# Antibody replacements against a SegE-like GIY-YIG protein

The target is the putative endonuclease SegE-like GIY-YIG domain-containing protein from Enterobacterales.

Target sequence: MRITKDWEMYNPEQWELTDVDSGNYASFVYIIRFEDGRFYIGMKNVYKRLRDAKKLLSTTQSSDWKKYTGSSTKVNKLIDAGYDYEKSILWCFKTANEAAIVEAALICMFGLLPDNLNKAVMCKARLPLNGAALYGVIQTLIGELQ

Starting antibody Fv, numbered sequentially along each chain: VH: QVQLVQSGAEVKKPGSSVKVSCKASGGTLSHSIVSWVRQAPGQGLEWMGWILQADGRINYAQKFQGRVIITADESSNTAYMELNSLKSEDTAVYYCAKRKNYRDSSSSKSTGNAFEIWGQGTMVTVSS VL: DIVLTQTPLSLPVSLGDQASISCRSSQSLRPILYPSYVHWYLQKPGQSPKLLIYKDSNRFSGVPDRFSGSGSGTDFTLKISRVEAEDLGVYFCSQRDSNPYRTFGAGTKLELK

A model of the two together, with the target as the first chain:
Amino acid sequence: MRITKDWEMYNPEQWELTDVDSGNYASFVYIIRFEDGRFYIGMKNVYKRLRDAKKLLSTTQSSDWKKYTGSSTKVNKLIDAGYDYEKSILWCFKTANEAAIVEAALICMFGLLPDNLNKAVMCKARLPLNGAALYGVIQTLIGELQ
Amino acid sequence: QVQLVQSGAEVKKPGSSVKVSCKASGGTLSHSIVSWVRQAPGQGLEWMGWILQADGRINYAQKFQGRVIITADESSNTAYMELNSLKSEDTAVYYCAKRKNYRDSSSSKSTGNAFEIWGQGTMVTVSS
Amino acid sequence: DIVLTQTPLSLPVSLGDQASISCRSSQSLRPILYPSYVHWYLQKPGQSPKLLIYKDSNRFSGVPDRFSGSGSGTDFTLKISRVEAEDLGVYFCSQRDSNPYRTFGAGTKLELK
């Protein structure tokens, strides 16, 4: 039986854990951190086959996000071997496109550090026409992660 | 429950070396950080360095870089701290400390890498 | 380098008094990449330090509810609502910074008047 850590909200004044699957968000960006300083940045959809929270239906199914520990083989091997870790939700987004942009920005910034466990930046996202709010989110997260 | 038992007190001359052991029982050391912290008489706590044995990762406080060697042996479940070129100001109690192992805890919450488990301490006296 | 400044360095009390111990960090303690929390330890005479409060305000297992931690940013406080004889000793604040490095305050000795 695999025991996983609970998600921690990076900013609990902005979101409670119950807000994540309230129906207002399609995706979130997260960080997984190990005791020794190694870290991984990723994103996760809250619902199966849902990229935009506006399209939520009563039949839309939850993803496995609560128990999720990322898609990285290396990260999951460390967790399965018994290394201690924390997993934190950094920001919740109404669309997967927004989450993908923010994830890519954070990986480009922090993925060059020697303790980063990300191996690649893979982003299929359209830049928004009026992305000032998303630009502000990226500035906030980059400033707070340092 | 994991317990840390350290080697006994030592009296050393200036210029010599000391190697303090920290043996774990009730759980393994290999997948968590073991830290070394010292306390001079009547003084506060001073972090010296850490080891993550399974990955061979080691970090030393700048003050001790070049004089301290931290190692661990998986087969004996023991961490070691060696301090070389001893001076009288190195007289202190030396502690090993760590968090609880993830797999030994029923809690899914993090303690933020707090030192949950401490060895009993090893007095090292450096006198001429 | 982060410096933790504890005040007071000595705190004489009578049993049953309230006690308050301050820990001030030279820098804000909340970087996301390497989260930094204040932890509080008690070292009783002749013993190893023991964890009391972790992540600013959470009591560790077995710690009585007369102990509470609070604070944010650079200012953190440990309070004891009614001091008992078993509470005497030296209290240390500590924080994790980058590269799982730890800094300790100088300590506050809680002692009888």
């Amino acid at each position: 039986m695999r025991i996983t850590k609970d998600w921690e909200m990076y900013n609990p004044e902005q979101w409670e854990l119950t807000d994540v699957d309230s129906g207002n968000y399609a995706s979130f960006v997260y960080i997984i951190r190990f005791e020794d300083g190694r870290f991984y940045i990723g994103m996760k959809n809250v619902y199966k086959r849902l990229r935009d929270a506006k399209k939520l239906l009563s039949t839309t199914q939850s993803s496995d996000w609560k128990k999720y520990t990322g898609s990285s083989t290396k990260v999951n091997k460390l967790i399965d071997a018994g290394y201690d870790y924390e997993k934190s939700i950094l920001w919740c987004f109404k669309t997967a496109n927004e989450a993908a942009i923010v994830e890519a920005a954070l990986i480009c910034m922090f993925g060059l550090l020697p303790d980063n466990l990300n191996k690649a930046v893979m982003c299929k996202a359209r830049l928004p026409l009026n992305g000032a709010a998303l630009y502000g989110v990226i500035q906030t997260l980059i400033g707070e992660l340092q | 429950q994991v317990q840390l038992v350290q080697s006994g007190a030592e009296v050393k001359k200036p210029g010599s070396s000391v190697k303090v052991s920290c043996k774990a029982s009730g759980g393994t050391l290999s997948h968590s950080i073991v830290s070394w912290v010292r306390q001079a008489p009547g003084q506060g706590l001073e972090w010296m360095g850490w080891i993550l044995q399974a990955d061979g990762r080691i970090n030393y406080a700048q003050k001790f870089q070049g004089r301290v060697i931290i190692t661990a042996d998986e087969s004996s479940n023991t961490a070691y701290m060696e301090l070389n070129s001893l001076k009288s100001e190195d007289t202190a109690v030396y502690y090993c400390a760590k968090r609880k192992n993830y797999r030994d805890s029923s809690s899914s919450k993090s303690t933020g890498n707090a030192f949950e488990i401490w060895g009993q301490g090893t007095m090292v006296t450096v006198s001429s | 380098d982060i410096v933790l400044t504890q005040t007071p360095l000595s705190l004489p009390v009578s049993l049953g008094d309230q006690a308050s111990i301050s820990c001030r960090s030279s820098q804000s303690l909340r970087p996301i990449l390497y989260p930094s929390y204040v932890h509080w330890y008690l070292q009783k005479p002749g013993q190893s330090p023991k964890l009391l409060i972790y992540k600013d305000s959470n009591r560790f297992s077995g710690v009585p509810d007369r102990f509470s931690g609070s604070g944010s940013g650079t200012d953190f406080t440990l309070k004891i609502s009614r001091v008992e004889a078993e509470d005497l000793g030296v209290y240390f604040c500590s924080q994790r910074d980058s590269n799982p490095y730890r800094t300790f305050g100088a300590g506050t000795k809680l002692e009888l008047k």

Every structure and change in binding described here is computed, and none is measured.

## 1. Light I32T

Light I32T leaves predicted binding essentially unchanged. In CDR-L1, Ile32 rests against target Tyr10, Leu90 and Leu145, with backbone hydrogen bonds to Arg33 and Glu144. The smaller, polar threonine trades these for contact with target Gln146. The contacts do not explain why this costs so little. The starting sequence remains the working design.

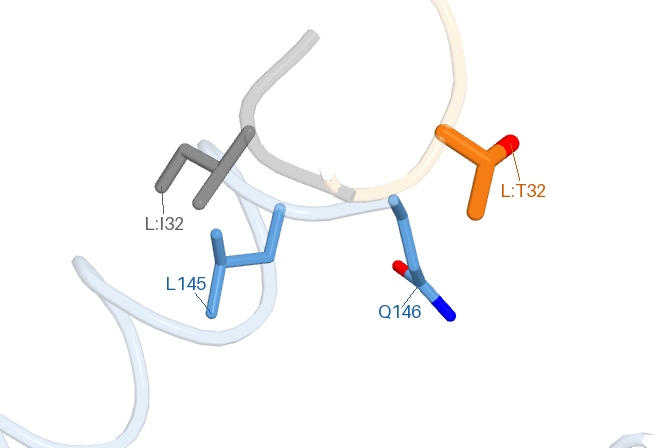
Light I32T near target Leu145 and Gln146, with the old binder overlaid on the new pose, the old side chain gray, the new one orange and target residues blue. These views use one predicted model apiece and draw its polar contacts as dashes; the discussion ignores those that don't recur across predictions.

## 2. Heavy S32I

Heavy S32I ranks about level with the working design and is not kept. Ser32 in CDR-H1 only grazes target Glu35, and isoleucine finds no lasting partner. Heavy Arg99 gains a salt bridge to target Glu35 while heavy His31 and Ile33 lose hydrogen bonds, shifts that may cancel.

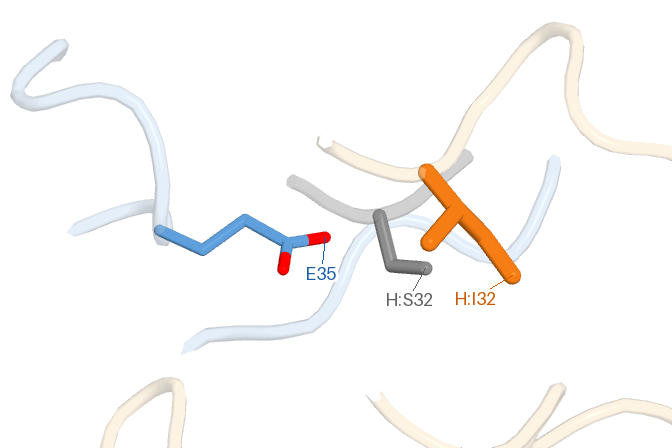
Heavy S32I beside target Glu35.

## 3. Heavy H31Y

The predicted effect of heavy H31Y is neutral. His31 in CDR-H1 touches target Ala81 and Tyr83 and hydrogen-bonds to the Ala81 backbone. Tyrosine extends the contact to target Gly82 but gives up that bond, apparently an even exchange. Histidine stays.

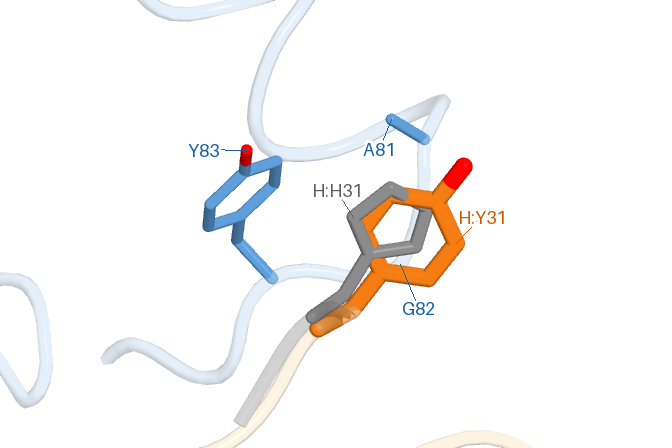
Heavy H31Y with target Ala81, Gly82 and Tyr83.

## 4. Heavy W50Y + D55L + R103S, light Y37W

Heavy W50Y + D55L + R103S with light Y37W comes out behind in the prediction and is dropped. In CDR-H2, Leu55 still touches target Tyr83 but lacks aspartate's hydrogen bond to it and salt bridge to target Arg38. Heavy Tyr50 only brushes target Asp36, heavy Ser103 loses arginine's bond to the target Asp80 backbone, and light Trp37 loses a marginal contact with target Glu8. The missing polar bonds are a plausible cause, though no replacement is isolated.

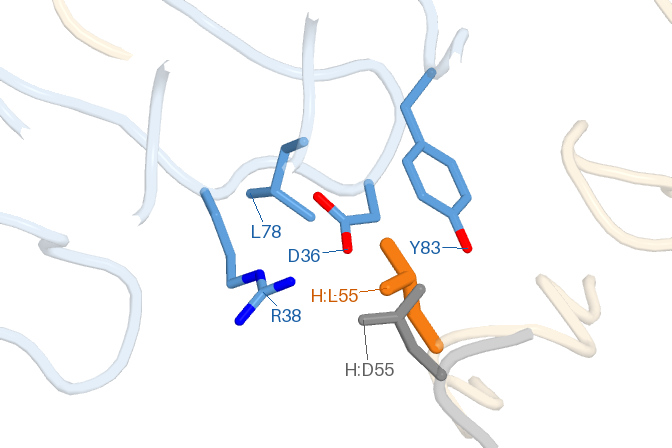
Heavy D55L among target Asp36, Arg38, Leu78 and Tyr83.

## 5. Heavy W50F + S110R + N113Y, light Y34F

With heavy W50F + S110R + N113Y and light Y34F, the modelled interaction gets weaker. In CDR-H3, Arg110 exchanges serine's hydrogen bond to target Glu86 for one to the Asp6 backbone and a salt bridge with Glu8. Heavy Tyr113 adds contacts with target Glu86 and the Arg33 backbone, and heavy Phe50 stays against target Asp36. However, light Phe34 loosens from target Gly37, and heavy Tyr102 stops resting on target Lys5 and Tyr85. These losses may outweigh the gains, and the candidate is set aside.

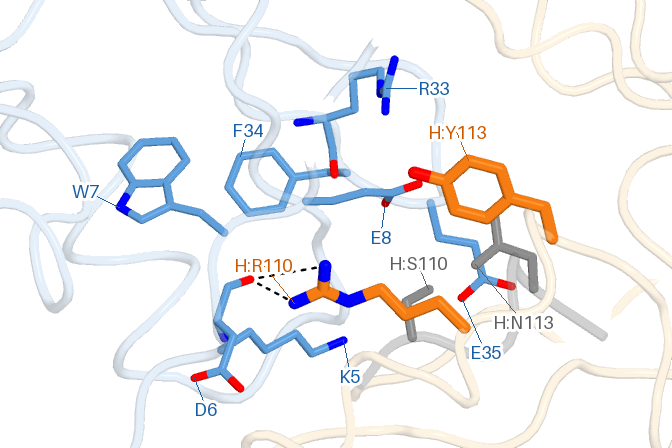
Heavy S110R + N113Y near target Asp6, Glu8, Arg33 and Glu35.

## 6. Light P100Q

Light P100Q ranks better and enters the working design. Both proline and glutamine at this CDR-L3 position lie against target Asp36. Elsewhere, heavy Tyr102 reaches target Ile79 and heavy Arg103 leaves target Gly82. A flexible, polar residue may suit the acidic loop better, but no new hydrogen bond appears to explain the gain.

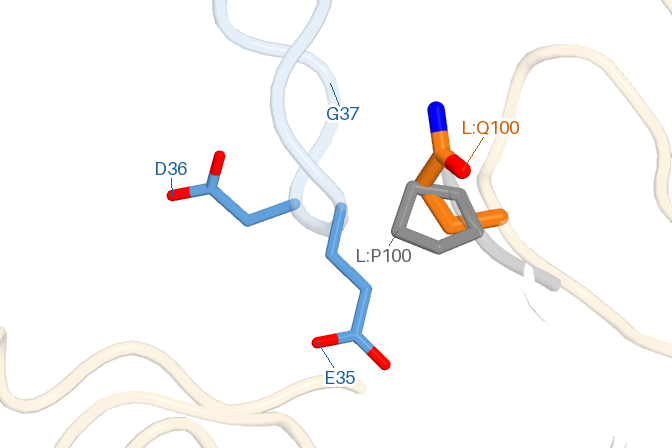
Light P100Q beside target Glu35, Asp36 and Gly37.

## 7. Light R30G + P35A

Predicted binding is reduced by light R30G + P35A, so neither is kept. In CDR-L1, Gly30 loses arginine's faint contact with target Tyr10, while Ala35 meets target Arg33 as proline does. Heavy Tyr102 also loses contact with target Ile3 and Asp84. Adding glycine and removing proline could make the light-chain loop too flexible.

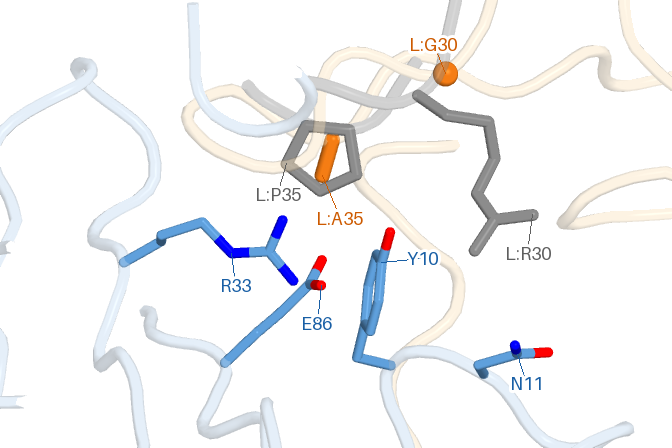
Light R30G + P35A with target Tyr10, Asn11, Arg33 and Glu86.

## 8. Heavy R103T + G112P

Heavy R103T + G112P makes no appreciable difference to the prediction. In CDR-H3, Thr103 gives up arginine's bond to target Asp80 and settles against Gly82, Asp84 and Tyr85, hydrogen-bonding to Asp84 and the Tyr83 backbone. Heavy Pro112 loses a slight contact with target Glu86, and heavy Tyr102 loses its bond to target Ile3. The loop seems to find an equivalent arrangement, and the working design stands.

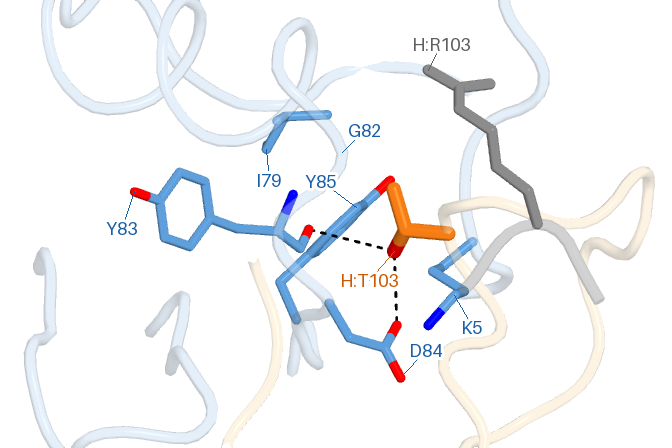
Heavy R103T near target Gly82, Tyr83, Asp84 and Tyr85, with the old binder overlaid on the new pose.

## 9. Heavy R103K

Heavy R103K comes out about even in the prediction and is not adopted. Lysine preserves the positive charge and touches target Gly82 instead of bonding to the Asp80 backbone. Heavy Lys109 gains a salt bridge to target Asp6, perhaps offset by heavy Tyr102 leaving target Ile3 and Ile79.

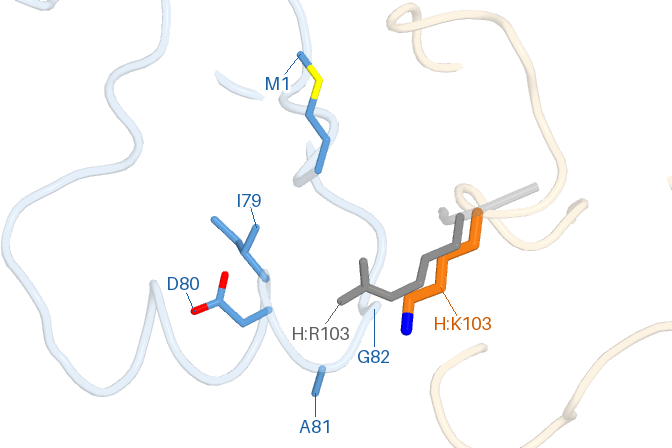
Heavy R103K near target Ile79, Asp80, Ala81 and Gly82.

## 10. Heavy H31Y + I33L

The predicted effect of heavy H31Y + I33L is positive, and both are carried forward. In CDR-H1, Tyr31 again trades a hydrogen bond for broader contact across target Ala81 to Tyr83. Heavy Leu33 retains isoleucine's contacts with target Glu35 and Asp36, including the backbone bond to Glu35. Since H31Y alone is neutral in an earlier background, leucine's shape or the pairing may be responsible.

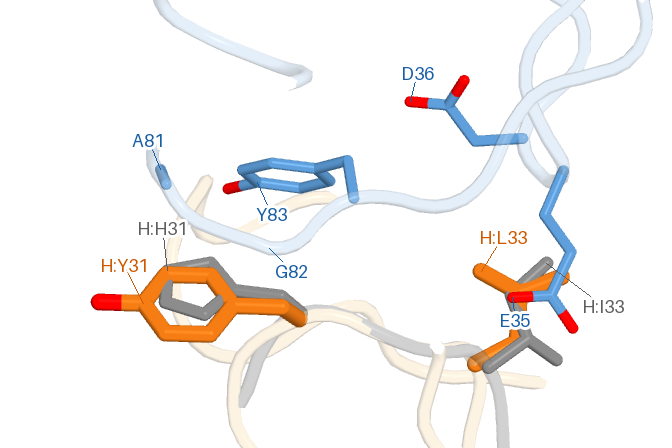
Heavy H31Y + I33L with target Glu35, Asp36, Ala81, Gly82 and Tyr83.

## 11. Heavy D55E + S108I

Heavy D55E + S108I ranks worse and is discarded. Heavy Glu55 preserves the bonds to target Arg38 and Tyr83. In CDR-H3, Ile108 keeps the backbone pairing with target Asp6 but puts hydrocarbon where serine's hydroxyl bonds to that residue. Heavy Tyr102 and Lys109 also lose contacts. Either the missing hydroxyl or the longer acid could account for the decline.

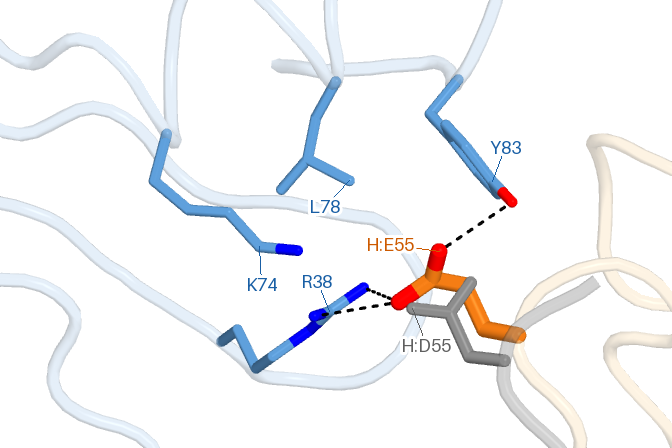
Heavy D55E among target Arg38, Lys74, Leu78 and Tyr83.

## 12. Heavy L33P + R103Y, light P31K + P35I

The modelled interaction gets much weaker with heavy L33P + R103Y and light P31K + P35I, and none is retained. Heavy Pro33, which has no amide hydrogen, loses the backbone bond to target Glu35 as well as contact with Asp36. Heavy Tyr103 disengages from target Asp80 and Gly82. Light Lys31 stays peripheral, and light Ile35 still meets target Arg33. The heavy-chain losses look the likelier cause, although removing prolines may also reshape CDR-L1.

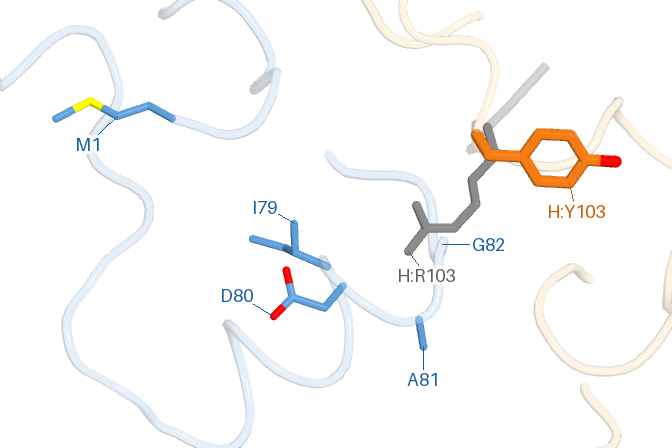
Heavy R103Y near target Ile79, Asp80, Ala81 and Gly82.

## 13. Heavy R99P + R103K + S108T + N113F

Predicted binding is improved by heavy R99P + R103K + S108T + N113F, and this CDR-H3 candidate becomes the working design. Where asparagine meets only target Glu35, heavy Phe113 also covers target Phe34, Asp84, Tyr85 and Glu86. Heavy Pro99 gives up a salt bridge to target Asp84 but removes a positive charge near target Lys5. Heavy Lys103 and Thr108 preserve the hydrogen bonds to target Asp80 and Asp6, respectively. Broader aromatic contact and less repulsion may both help, but their contributions cannot be separated.

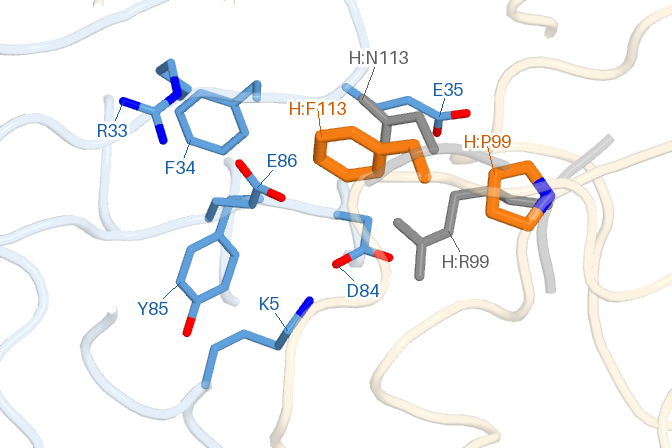
Heavy R99P + N113F with target Lys5, Phe34, Glu35, Asp84, Tyr85 and Glu86.

## 14. Heavy S110L

Heavy S110L ranks about the same, so serine stays. Leucine cannot keep serine's hydrogen bond to target Glu86, but it touches Asp6 in addition to Glu8 and Glu86. A new bond from the heavy Thr111 backbone to target Glu86 may compensate.

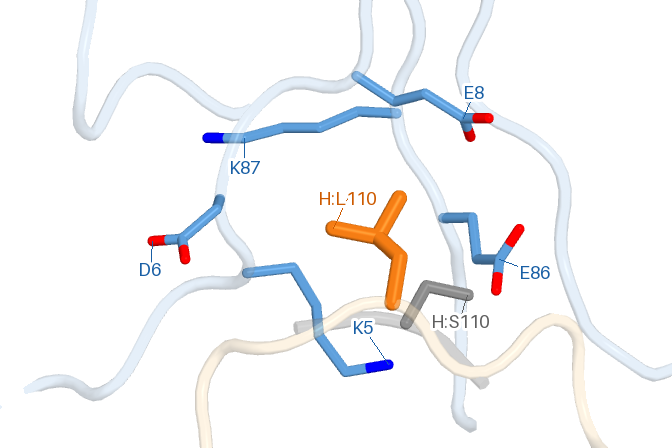
Heavy S110L near target Asp6, Glu8 and Glu86.

## 15. Heavy D55V + Y102R + F113L, light I32L

Heavy D55V + Y102R + F113L with light I32L comes out far behind in the prediction and is rejected. Heavy Val55 loses the bonds to target Arg38 and Tyr83. Heavy Arg102 leaves target Ile79 and Tyr85 and brings positive charge close to target Lys5. Heavy Leu113 reaches only target Glu35, and light Leu32 loses target Leu141 and Glu144. The damage is probably shared among several sites.

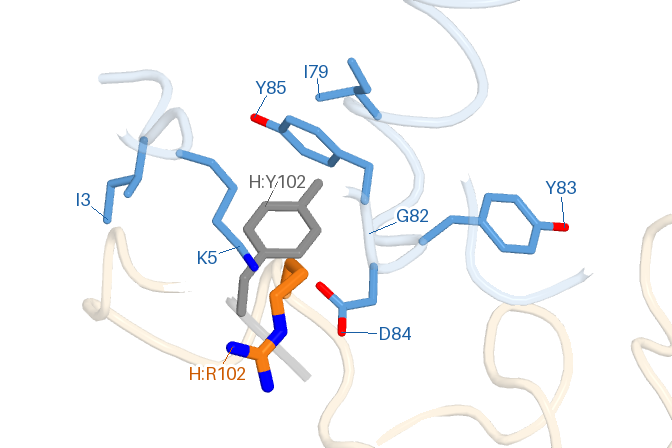
Heavy Y102R among target Lys5, Ile79, Gly82, Asp84 and Tyr85.

## The resulting design

Candidate 13 is the best overall and ranks far better than the start, with a confidently predicted interface. It carries heavy H31Y + I33L + R99P + R103K + S108T + N113F and light P100Q.

Final sequence: VH: QVQLVQSGAEVKKPGSSVKVSCKASGGTLSYSLVSWVRQAPGQGLEWMGWILQADGRINYAQKFQGRVIITADESSNTAYMELNSLKSEDTAVYYCAKPKNYKDSSSTKSTGFAFEIWGQGTMVTVSS VL: DIVLTQTPLSLPVSLGDQASISCRSSQSLRPILYPSYVHWYLQKPGQSPKLLIYKDSNRFSGVPDRFSGSGSGTDFTLKISRVEAEDLGVYFCSQRDSNQYRTFGAGTKLELK

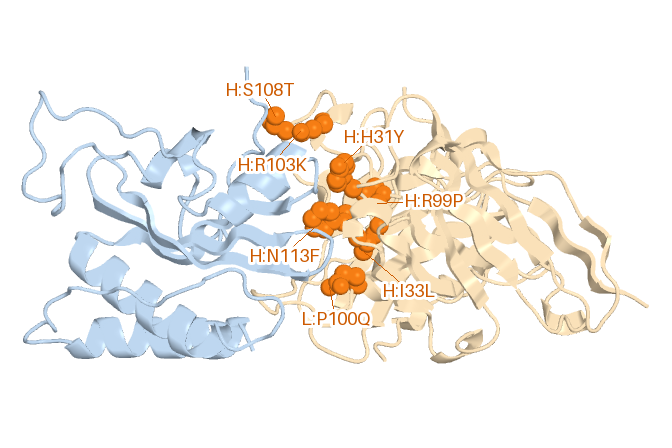
The final complex, with the target pale blue, the binder pale orange and side chains that differ from the start as orange spheres.

## What this target wants

The predictions favor aromatic residues along target Ile79 to Glu86: tyrosine at heavy 102, phenylalanine at heavy 113, and tyrosine at heavy 31 when paired with heavy Leu33. Around target Glu35 to Arg38, they favor that leucine with its backbone hydrogen bond, glutamine at light 100, and aspartate at heavy 55. A small hydroxyl side chain at heavy 108 suits target Asp6. Light Ile32 and Leu33 cover the hydrophobic patch around target Leu145, although threonine is tolerated at light 32. Heavy 32, 103 and 110 also allow some variation.

The warnings all come from combined replacements and are therefore tentative. The predictions disfavor replacing heavy Asp55, placing proline at heavy 33, bringing positive charge near target Lys5, and removing light Pro35. Added contacts alone are a poor guide, since several candidates gain them without ranking better.